Designing an antibody against a Mesorhizobium DUF982 protein

The target is a DUF982 domain-containing protein from Mesorhizobium: MRSFSSPVYVRTDRLGLCYGVDHVQKAAEQLRKWSKRGPRWHKAMILCQSALEGDPIDPQIIRKAFQAAAKEADMLFPSD

The starting antibody Fv, numbered sequentially along each chain, is: VH: EVQLVESGGGLVQPGRSLRLSCAASGFTSSMLAFHWARQVPGKGLEWVSGIEWATSYTEYADSVKGRFAMSRDNAKNSLYLEMNSLRTEDTALYYCAKQRVPRVGEGSSGFDVWGQGTTVTVSS VL: DIQMTQSPSSLSASVGDRVTITCRASQSISNWLSWYQQKPGKAPKLLINSASSLQSGVPPWFSGSGSGTDFTLTISSLQPEDFATYYCQQLYSYPTTFGQGTKVEIK

This is the structural model for those sequences.
């Protein structure tokens, strides 16, 4: 499974602890847990599902979509 | 370097309200949490509340839950503690503190920057 | 809530002494424990994260050990600037809690 260029950090269920999402399968697993499912969530999930079914999608496109879904859901720790 | 400056403390009567402020400067990362902790003179430290800067997720100590509300203002780089229904037991020196948010697998991170505190006295 | 119990509550020591302070958690907290130093009239200063990881700028005569429920802060050779009150803090669950403190006084 192809990896993201760098992890996307998202909140866990504990204050002050974040989780690094570094490949497509982890991103799909996180998306399934989230209750806030807006347009960015749906785009990210479609891309993740297509890649997991074998479509040759650039993982960095999926990373960008996942990051946007995380921000939409108030789950994103931006790592500047 | 990160600096935290608390303000808004004072003398208030029981049942009244007070708002504490914490001006934060010098941070560039949003992978931070901020906390209020308090200390009665000659006594130990008690955690009061915390907030994740990036997500606004909050937690409270049971002793203040429902009475205190913690918030942040991104434009002003400030944290606030709204204290309602104050009791004499809330009398303390209140500190604002910063925590680096660790990643899963990195262990824990304590409060690495503290302000000098602001005193709240609740008395008749 | 997880209770943190420090021992001793206070101690007297001379410069150069080896000082040991213990902290016990009421349930396992893995290594999610920090140590702080606090001098009179000052805010706490973080010394150690994750039970044993020394913060930058903390003198090398401080060390920490332990996992689970039993933790130790060691000052291998006490210096004049190390007379202070020391606190442990568990970060395993909220509410995060501190030990009651250990005061290290000059003999």
């Amino acid at each position: 499974m192809r990896s993201f260029s760098s992890p996307v950090y998202v909140r866990t269920d504990r204050l002050g602890l974040c989780y690094g999402v570094d490949h497509v399968q982890k991103a799909a697993e996180q998306l399934r847990k989230w209750s806030k499912r807006g347009p960015r969530w749906h785009k990210a999930m479609i891309l993740c599902q297509s890649a997991l079914e074998g479509d040759p999608i650039d993982p960095q496109i999926i990373r960008k979509a996942f990051q946007a879904a995380a921000k939409e859901a108030d789950m994103l720790f931006p790592s500047d | 370097e990160v600096q935290l400056v608390e303000s808004g403390g004072g003398l208030v009567q029981p049942g009244r309200s007070l708002r504490l402020s914490c001006a934060a400067s010098g941070f560039t990362s949003s992978m931070l949490a901020f906390h209020w902790a308090r200390q009665v003179p000659g006594k130990g430290l008690e955690w009061v509340s915390g907030i994740e800067w990036a997500t606004s997720y909050t937690e409270y100590a049971d002793s203040v839950k429902g009475r205190f509300a913690m918030s942040r203002d991104n434009a002003k780089n400030s944290l606030y503690l709204e204290m309602n229904s104050l009791r004499t037991e809330d009398t303390a020196l209140y500190y604002c503190a910063k925590q680096r948010v660790p990643r899963v697998g990195e262990g824990s991170s304590g409060f690495d920057v503290w302000g000098q505190g602001t005193t709240v006295t609740v008395s008749s | 809530d997880i209770q943190m119990t420090q021992s001793p509550s206070s101690l007297s020591a001379s410069v150069g002494d080896r000082v040991t302070i213990t902290c016990r958690a009421s349930q396992s907290i893995s290594n999610w424990l920090s140590w702080y130093q606090q001098k009179p009239g000052k805010a706490p200063k973080l010394l150690i994260n994750s039970a044993s990881s020394l913060q930058s700028g903390v003198p090398p005569w401080f060390s920490g050990s332990g996992s689970g429920t039993d933790f130790t802060l060691t000052i291998s050779s006490l210096q004049p600037e190390d007379f202070a009150t020391y606190y442990c803090q568990q970060l395993y669950s909220y509410p995060t809690t501190f030990g009651q403190g250990t005061k290290v006084e000059i003999k």

All structures and outcomes described here come from computation, not from experiment.

What happens with heavy Glu59Leu/Val104Met, in CDR-H2 and CDR-H3? The variant comes out far behind the starting design, our first reference, in the prediction. Heavy Glu59 lies against target Leu15, while heavy Val104 touches target Leu17 and Tyr19 and pairs its backbone with target Cys18. The variant has no reliable modelled complex, so neither substitution can be singled out, and both are dropped.

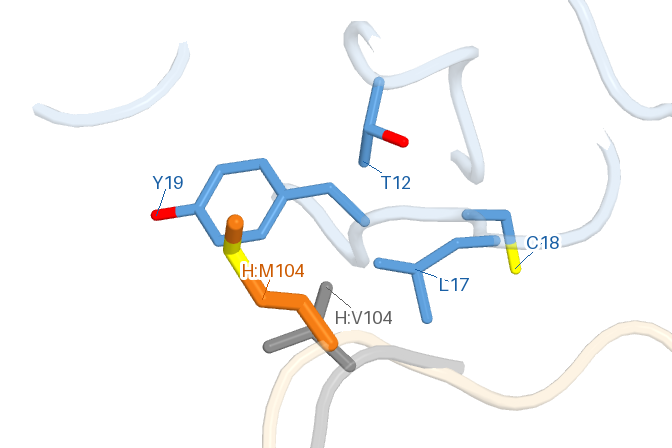
Heavy Val104Met with target Thr12, Leu17, Cys18 and Tyr19, showing the old side chain in gray, the new in orange and the target in blue. Only one of the repeated predictions is pictured each time, with dashes for its possible hydrogen bonds; only those that persist from model to model count as bonds in the text.

How does heavy Ala54Glu fare in CDR-H2? The calculation strongly disfavors it. In the reference, the alanine rests on the ring of target Phe77; with glutamate, the antibody cannot be placed with confidence. A longer, charged side chain probably suits this nonpolar surface poorly.

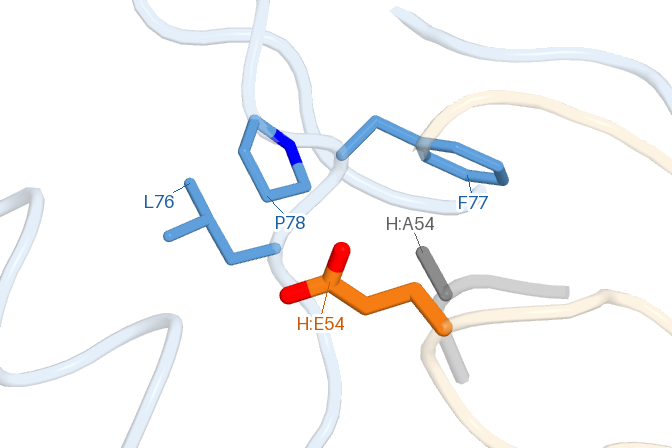
Heavy Ala54Glu, laid onto the reference pose, with target Leu76, Phe77 and Pro78.

What if a CDR-H2 ring becomes aliphatic, as in heavy Tyr57Leu? This is predicted to be very damaging. The tyrosine contacts target Arg11 and Leu15, and no dependable arrangement emerges without it. An aromatic face can lie against both arginine and leucine, so hydrophobicity alone may be insufficient.

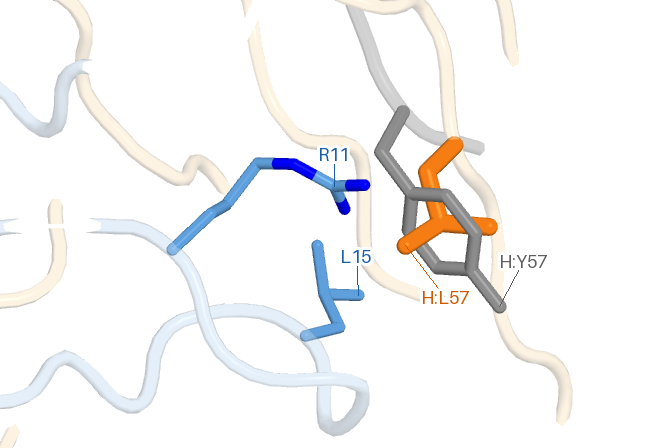
Heavy Tyr57Leu beside target Arg11 and Leu15.

What about heavy Thr55Ser/Arg103Phe, in CDR-H2 and CDR-H3? The variant is expected to be a much weaker binder. Heavy Thr55 nestles among target Arg11, Asp74, Met75 and Phe77, while heavy Arg103 hydrogen-bonds to target Tyr9 and touches Cys18. Serine lacks a methyl group and phenylalanine cannot make that bond, but the variant's placement is uncertain and either change could be responsible.

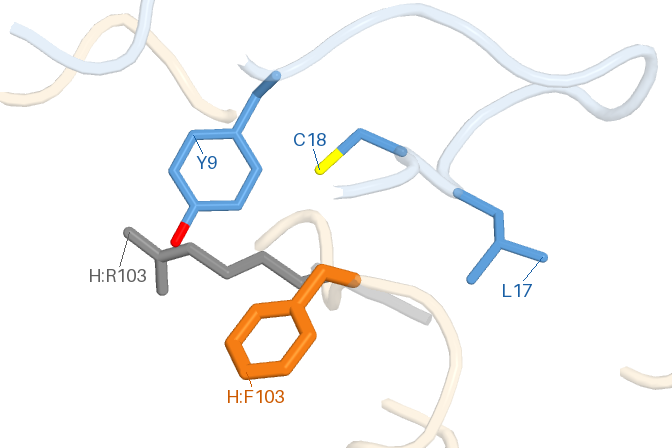
Heavy Arg103Phe near target Tyr9, Leu17 and Cys18.

Turning to CDR-L3, what does light Tyr94Asp do? It is favored by the calculation and becomes the reference. The tyrosine simply leans on target Leu15. Aspartate keeps that contact and adds a hydrogen bond to the leucine's backbone, and heavy His35 now reaches the same leucine. A short hydrogen-bond acceptor appears to match this target loop better than a large ring.

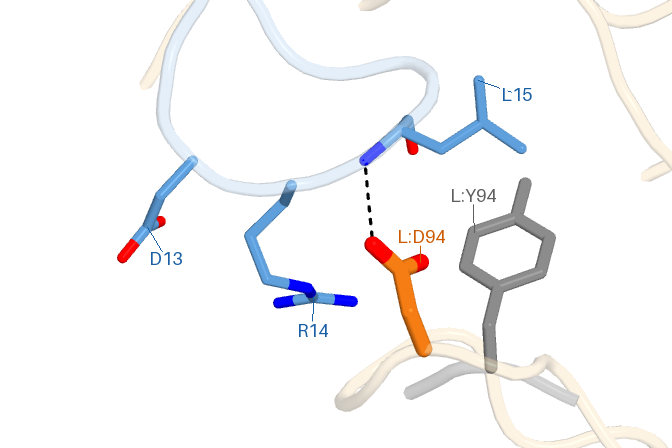
Light Tyr94Asp with target Asp13, Arg14 and Leu15.

And aspartate in CDR-H1, through heavy Ser30Asp? It falls far behind the new reference in the prediction. The serine hydrogen-bonds to the backbone of target Pro78, whereas the variant yields no trustworthy complex. One possible cause is repulsion from the target's nearby acidic end, Asp80.

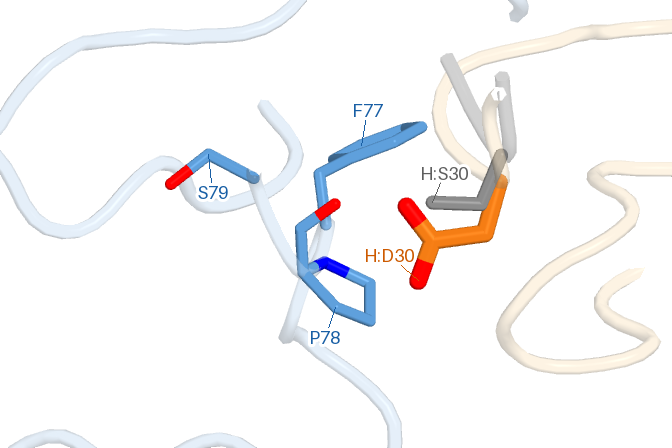
Heavy Ser30Asp, laid onto the reference pose, with target Phe77, Pro78 and Ser79.

How does CDR-H3 respond to heavy Val101His/Arg103Ile? The pair is disfavored by the calculation. Heavy His101 gains a hydrogen bond to the backbone of target Gly16 but gives up valine's contacts with target Leu17 and Cys18. Heavy Ile103 still touches target Tyr9, without arginine's hydrogen bond or its contact with Cys18. Despite some gains elsewhere, packing on target Arg11 and Leu15 also thins. Lost packing may outweigh the new bond, though the substitutions cannot be judged separately.

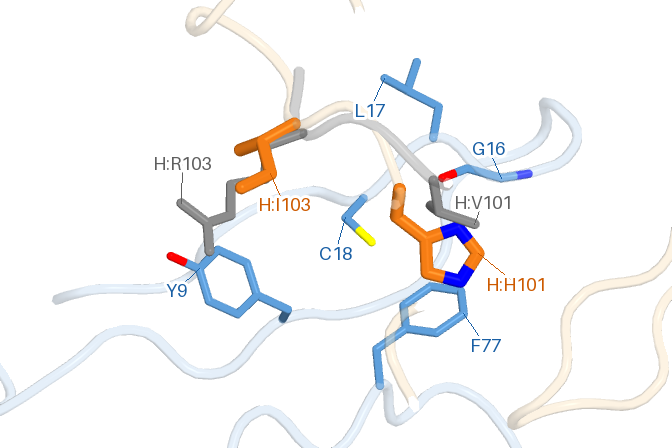
Heavy Val101His/Arg103Ile with target Tyr9, Gly16, Leu17, Cys18 and Phe77.

What follows from heavy Glu52Tyr in CDR-H2? A much weaker binder is expected. The glutamate forms a salt bridge with target Arg11 and a hydrogen bond to the backbone of target Gly16. Tyrosine retains packing on target Leu15 and Phe77 and bonds to the target backbone at Arg14, Gly16 and Leu17, but merely touches Arg11. Heavy Tyr57 and light Asp94 also lose their packing on target Leu15. The added hydrogen bonds apparently cannot repay the lost charge pair and packing.

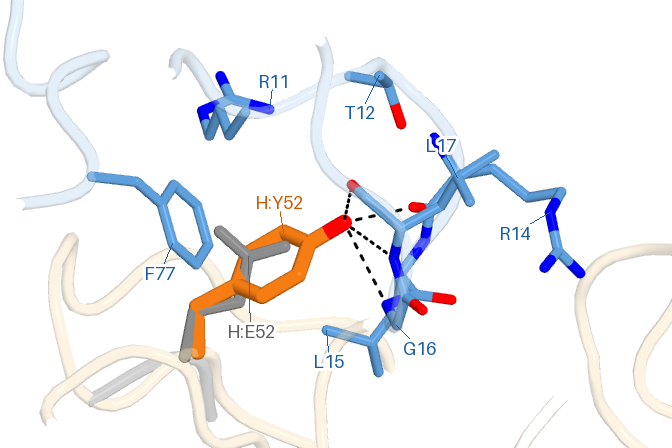
Heavy Glu52Tyr among target Arg11, Thr12, Arg14, Leu15, Gly16, Leu17 and Phe77.

What if we introduce a positive charge with heavy Tyr57Lys? The calculation strongly disfavors it. The ring that covers target Arg11 and Leu15 is gone, and no convincing complex is found. Lysine might repel the arginine, but since leucine also does badly here, the missing ring is the simpler explanation.

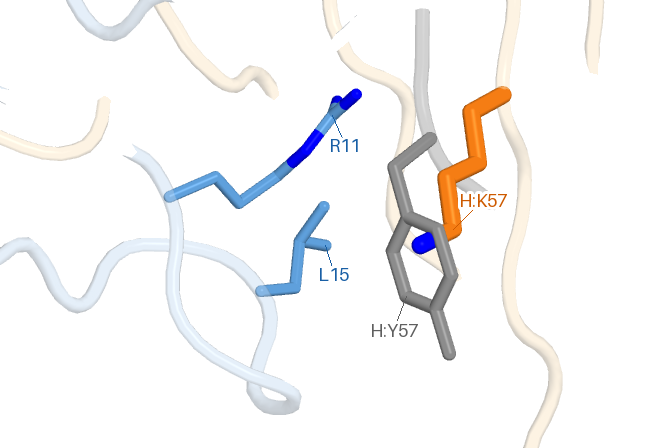
Heavy Tyr57Lys beside target Arg11 and Leu15.

What comes of adding a side chain in CDR-H2 with heavy Gly50Leu? It is predicted to be severely damaging. The glycine only grazes target Leu15, which might suggest room to fill, yet the variant has no well-defined position on the target. Leucine may crowd that residue or the neighboring antibody loops.

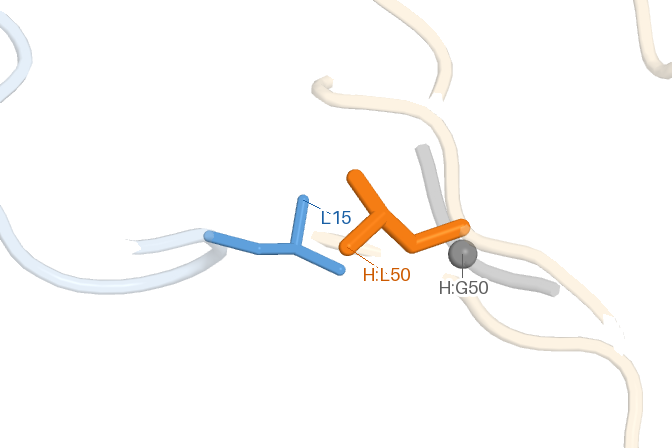
Heavy Gly50Leu, laid onto the reference pose, with target Leu15.

Where does light Tyr92Leu, in CDR-L3, leave the design? Far behind in the prediction. In the reference, this residue's backbone hydrogen-bonds to target Arg14. In the variant it bonds to target Lys43, and the leucine touches target Ile61, so the modelled contact has moved to another surface. Why a side-chain change should displace a backbone bond is not evident from the contacts.

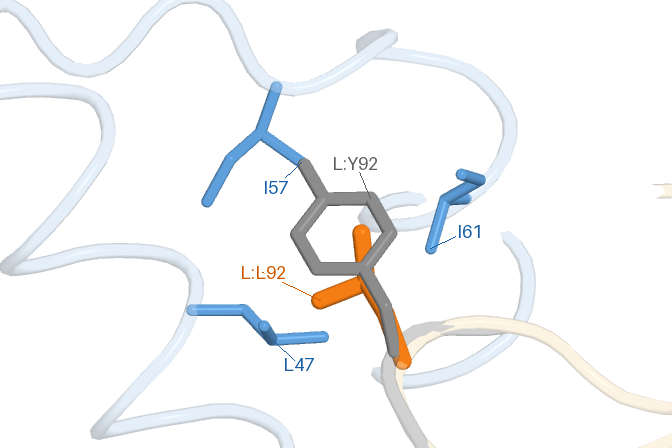
Light Tyr92Leu, with the old binder laid onto the new pose, near target Leu47, Ile57 and Ile61.

Do larger side chains in CDR-H1 and CDR-H3, heavy Met31Tyr/Val104Ile, make a difference? They are predicted to be tolerated with no clear gain, so the reference stays. Heavy Tyr31 keeps methionine's contacts with target Tyr9 and Phe77, adds Cys18, and bonds to the target backbone at Phe77 and Pro78. Heavy Ile104 preserves valine's interactions and reaches target Thr12. Light Asp94 loses its packing on target Leu15, but the contacts do not clearly explain why the additions bring no benefit.

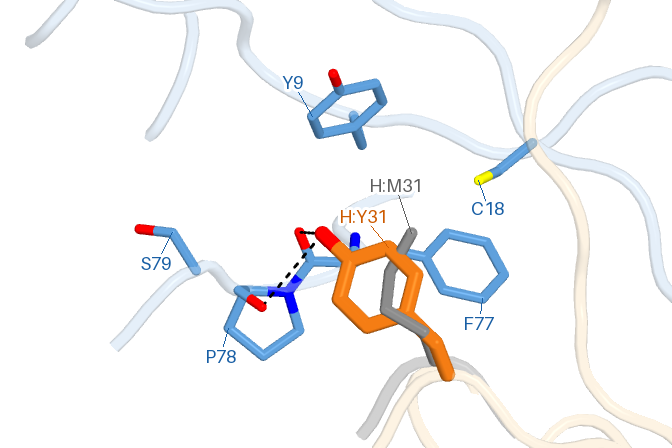
Heavy Met31Tyr with target Tyr9, Cys18, Phe77, Pro78 and Ser79.

What happens when CDR-H3 exchanges its proline, in heavy Pro102Ala? The variant comes out ahead in the prediction and becomes the reference. The backbone hydrogen bond with target Cys18 persists and is joined by one with target Gly16. Unlike proline, alanine has an amide hydrogen to donate, which plausibly extends the pairing along the target strand. The gain comes even though heavy His35 and light Asp94 no longer press against target Leu15.

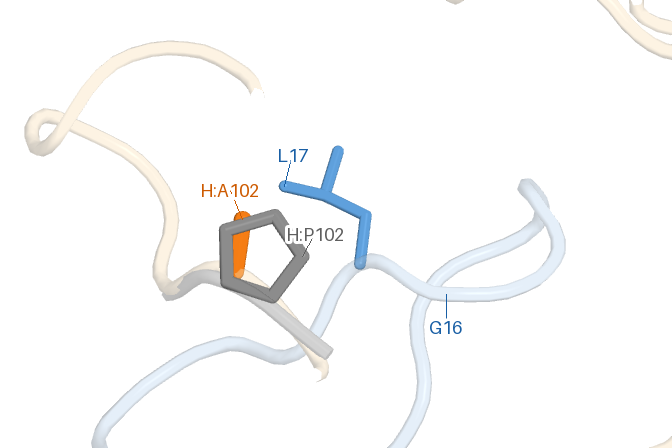
Heavy Pro102Ala alongside target Gly16 and Leu17.

Next door, how does heavy Val101Glu perform? It is heavily disfavored by the calculation. Valine fits against target Gly16, Leu17, Cys18 and Phe77. Glutamate bonds to the backbone of target Leu17 but stops packing against Leu17 and Cys18, while light Leu91 gains a backbone bond to target Arg14. As with histidine, a polar side chain seems a poor exchange for compact packing, and partly burying a charge may add to the cost.

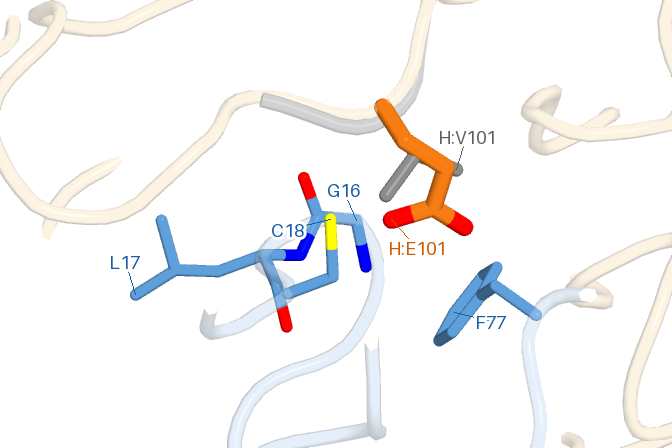
Heavy Val101Glu with target Gly16, Leu17, Cys18 and Phe77.

What of changing both chains, with heavy Ser30Lys/light Tyr92Ser? The prediction puts the pair about level with the reference, and it is not carried forward. Heavy Lys30 touches target Pro78 in place of serine's hydrogen bond, and light Ser92 keeps the backbone bond to target Arg14. Neither the heavy Ser30 bond nor the light Tyr92 ring therefore looks essential, which points to difficulties specific to the earlier aspartate and leucine.

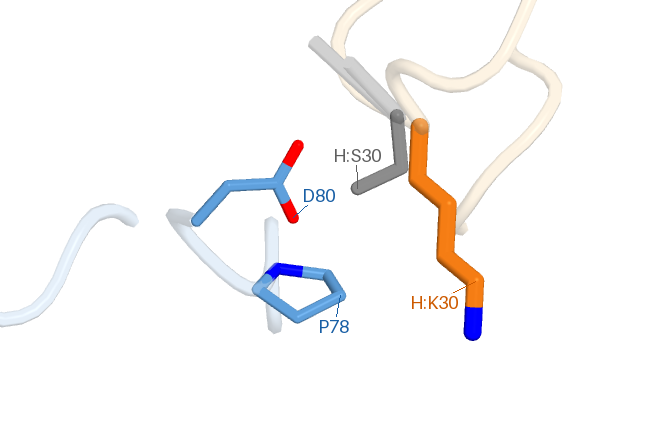
Heavy Ser30Lys near target Pro78 and Asp80.

How does heavy Thr55Glu/Arg103Tyr compare? It is expected to bind far more weakly. In the reference, heavy Thr55 meets target Arg11, Asp74 and Phe77, and heavy Arg103 meets target Tyr9 and Cys18; the variant cannot be positioned reliably. Both variants that replace this threonine also put a ring at heavy position 103, so we cannot tell which change does the harm.

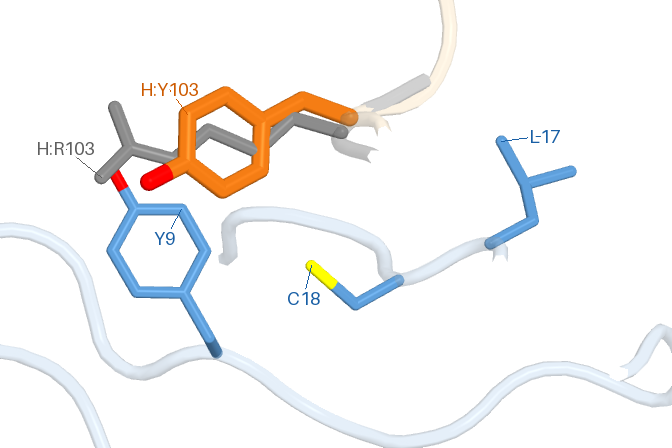
Heavy Arg103Tyr near target Tyr9, Leu17 and Cys18.

What does heavy Met31Trp/Arg103Ile bring? The pair is predicted to be advantageous and becomes the reference. Heavy Trp31 covers target Tyr9 and Phe77 as methionine does, and adds contact with Cys18 and a bond to the backbone of Pro78. Heavy Ile103 lies against target Tyr9 and Cys18 without arginine's hydrogen bond, and heavy Val101 loses touch with target Leu17. Together the new side chains may cover this largely nonpolar patch better, but neither is tested alone.

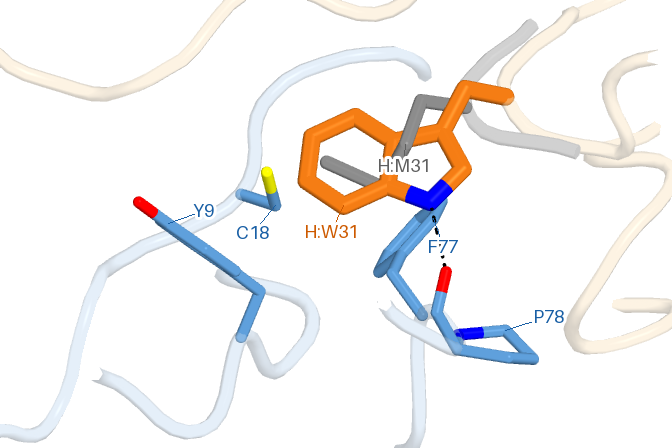
Heavy Met31Trp with target Tyr9, Cys18, Phe77 and Pro78.

Does removing a hydroxyl with light Tyr92Phe matter? The calculation finds essentially no difference, and tyrosine stays. Both residues bond to target Arg14 through their backbone, which presumably leaves the hydroxyl little to contribute.

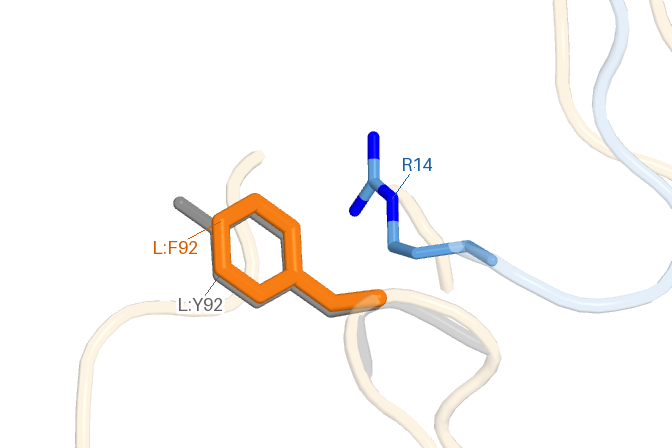
Light Tyr92Phe beside target Arg14.

The best design carries heavy Met31Trp/Pro102Ala/Arg103Ile and light Tyr94Asp. It comes out far ahead of the start in the prediction, with a confidently modelled interface. Its sequence is: VH: EVQLVESGGGLVQPGRSLRLSCAASGFTSSWLAFHWARQVPGKGLEWVSGIEWATSYTEYADSVKGRFAMSRDNAKNSLYLEMNSLRTEDTALYYCAKQRVAIVGEGSSGFDVWGQGTTVTVSS VL: DIQMTQSPSSLSASVGDRVTITCRASQSISNWLSWYQQKPGKAPKLLINSASSLQSGVPPWFSGSGSGTDFTLTISSLQPEDFATYYCQQLYSDPTTFGQGTKVEIK

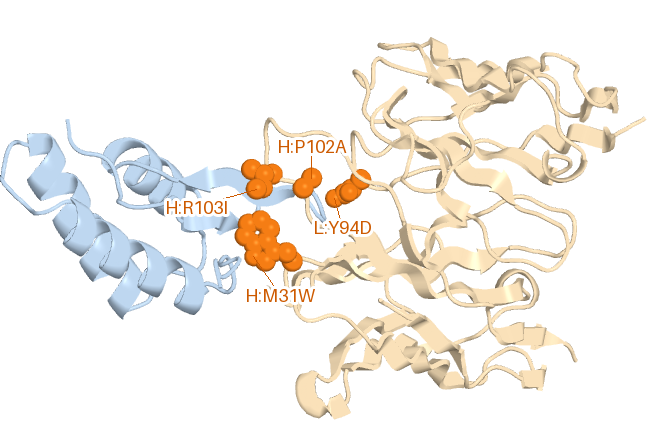
The whole final complex, with the target in pale blue, the binder in pale orange and the side chains that differ from the start as orange spheres.

What, then, does this target want from a binder? The predictions favor a CDR-H3 that pairs backbone to backbone with target Gly16 and Cys18. Alanine is preferred to proline at heavy position 102, with compact, nonpolar valine at 101 and valine, or perhaps isoleucine, at 104. Over target Tyr9, Cys18 and Phe77, they favor the large ring of heavy Trp31 together with aliphatic heavy Ile103.

Around target Arg11 and Leu15, the predictions favor an acid at heavy position 52 for the salt bridge and an aromatic ring at 57, with heavy Gly50 and Ala54 kept small. Heavy Thr55 is prudently retained, although its role is never isolated. On the light chain, Asp94 offers a short acceptor to the backbone of target Leu15, while position 92 holds target Arg14 through its backbone and accepts tyrosine, phenylalanine or, in a paired substitution, serine.

The predictions argue against acids at heavy positions 30, 54 and 101, against leucine at heavy 50 or light 92, and against giving up the charge of heavy Glu52 or the ring of heavy Tyr57. They tend to reward new hydrogen bonds to the target's backbone only when the salt bridge and the nonpolar packing around target Cys18 and Phe77 survive.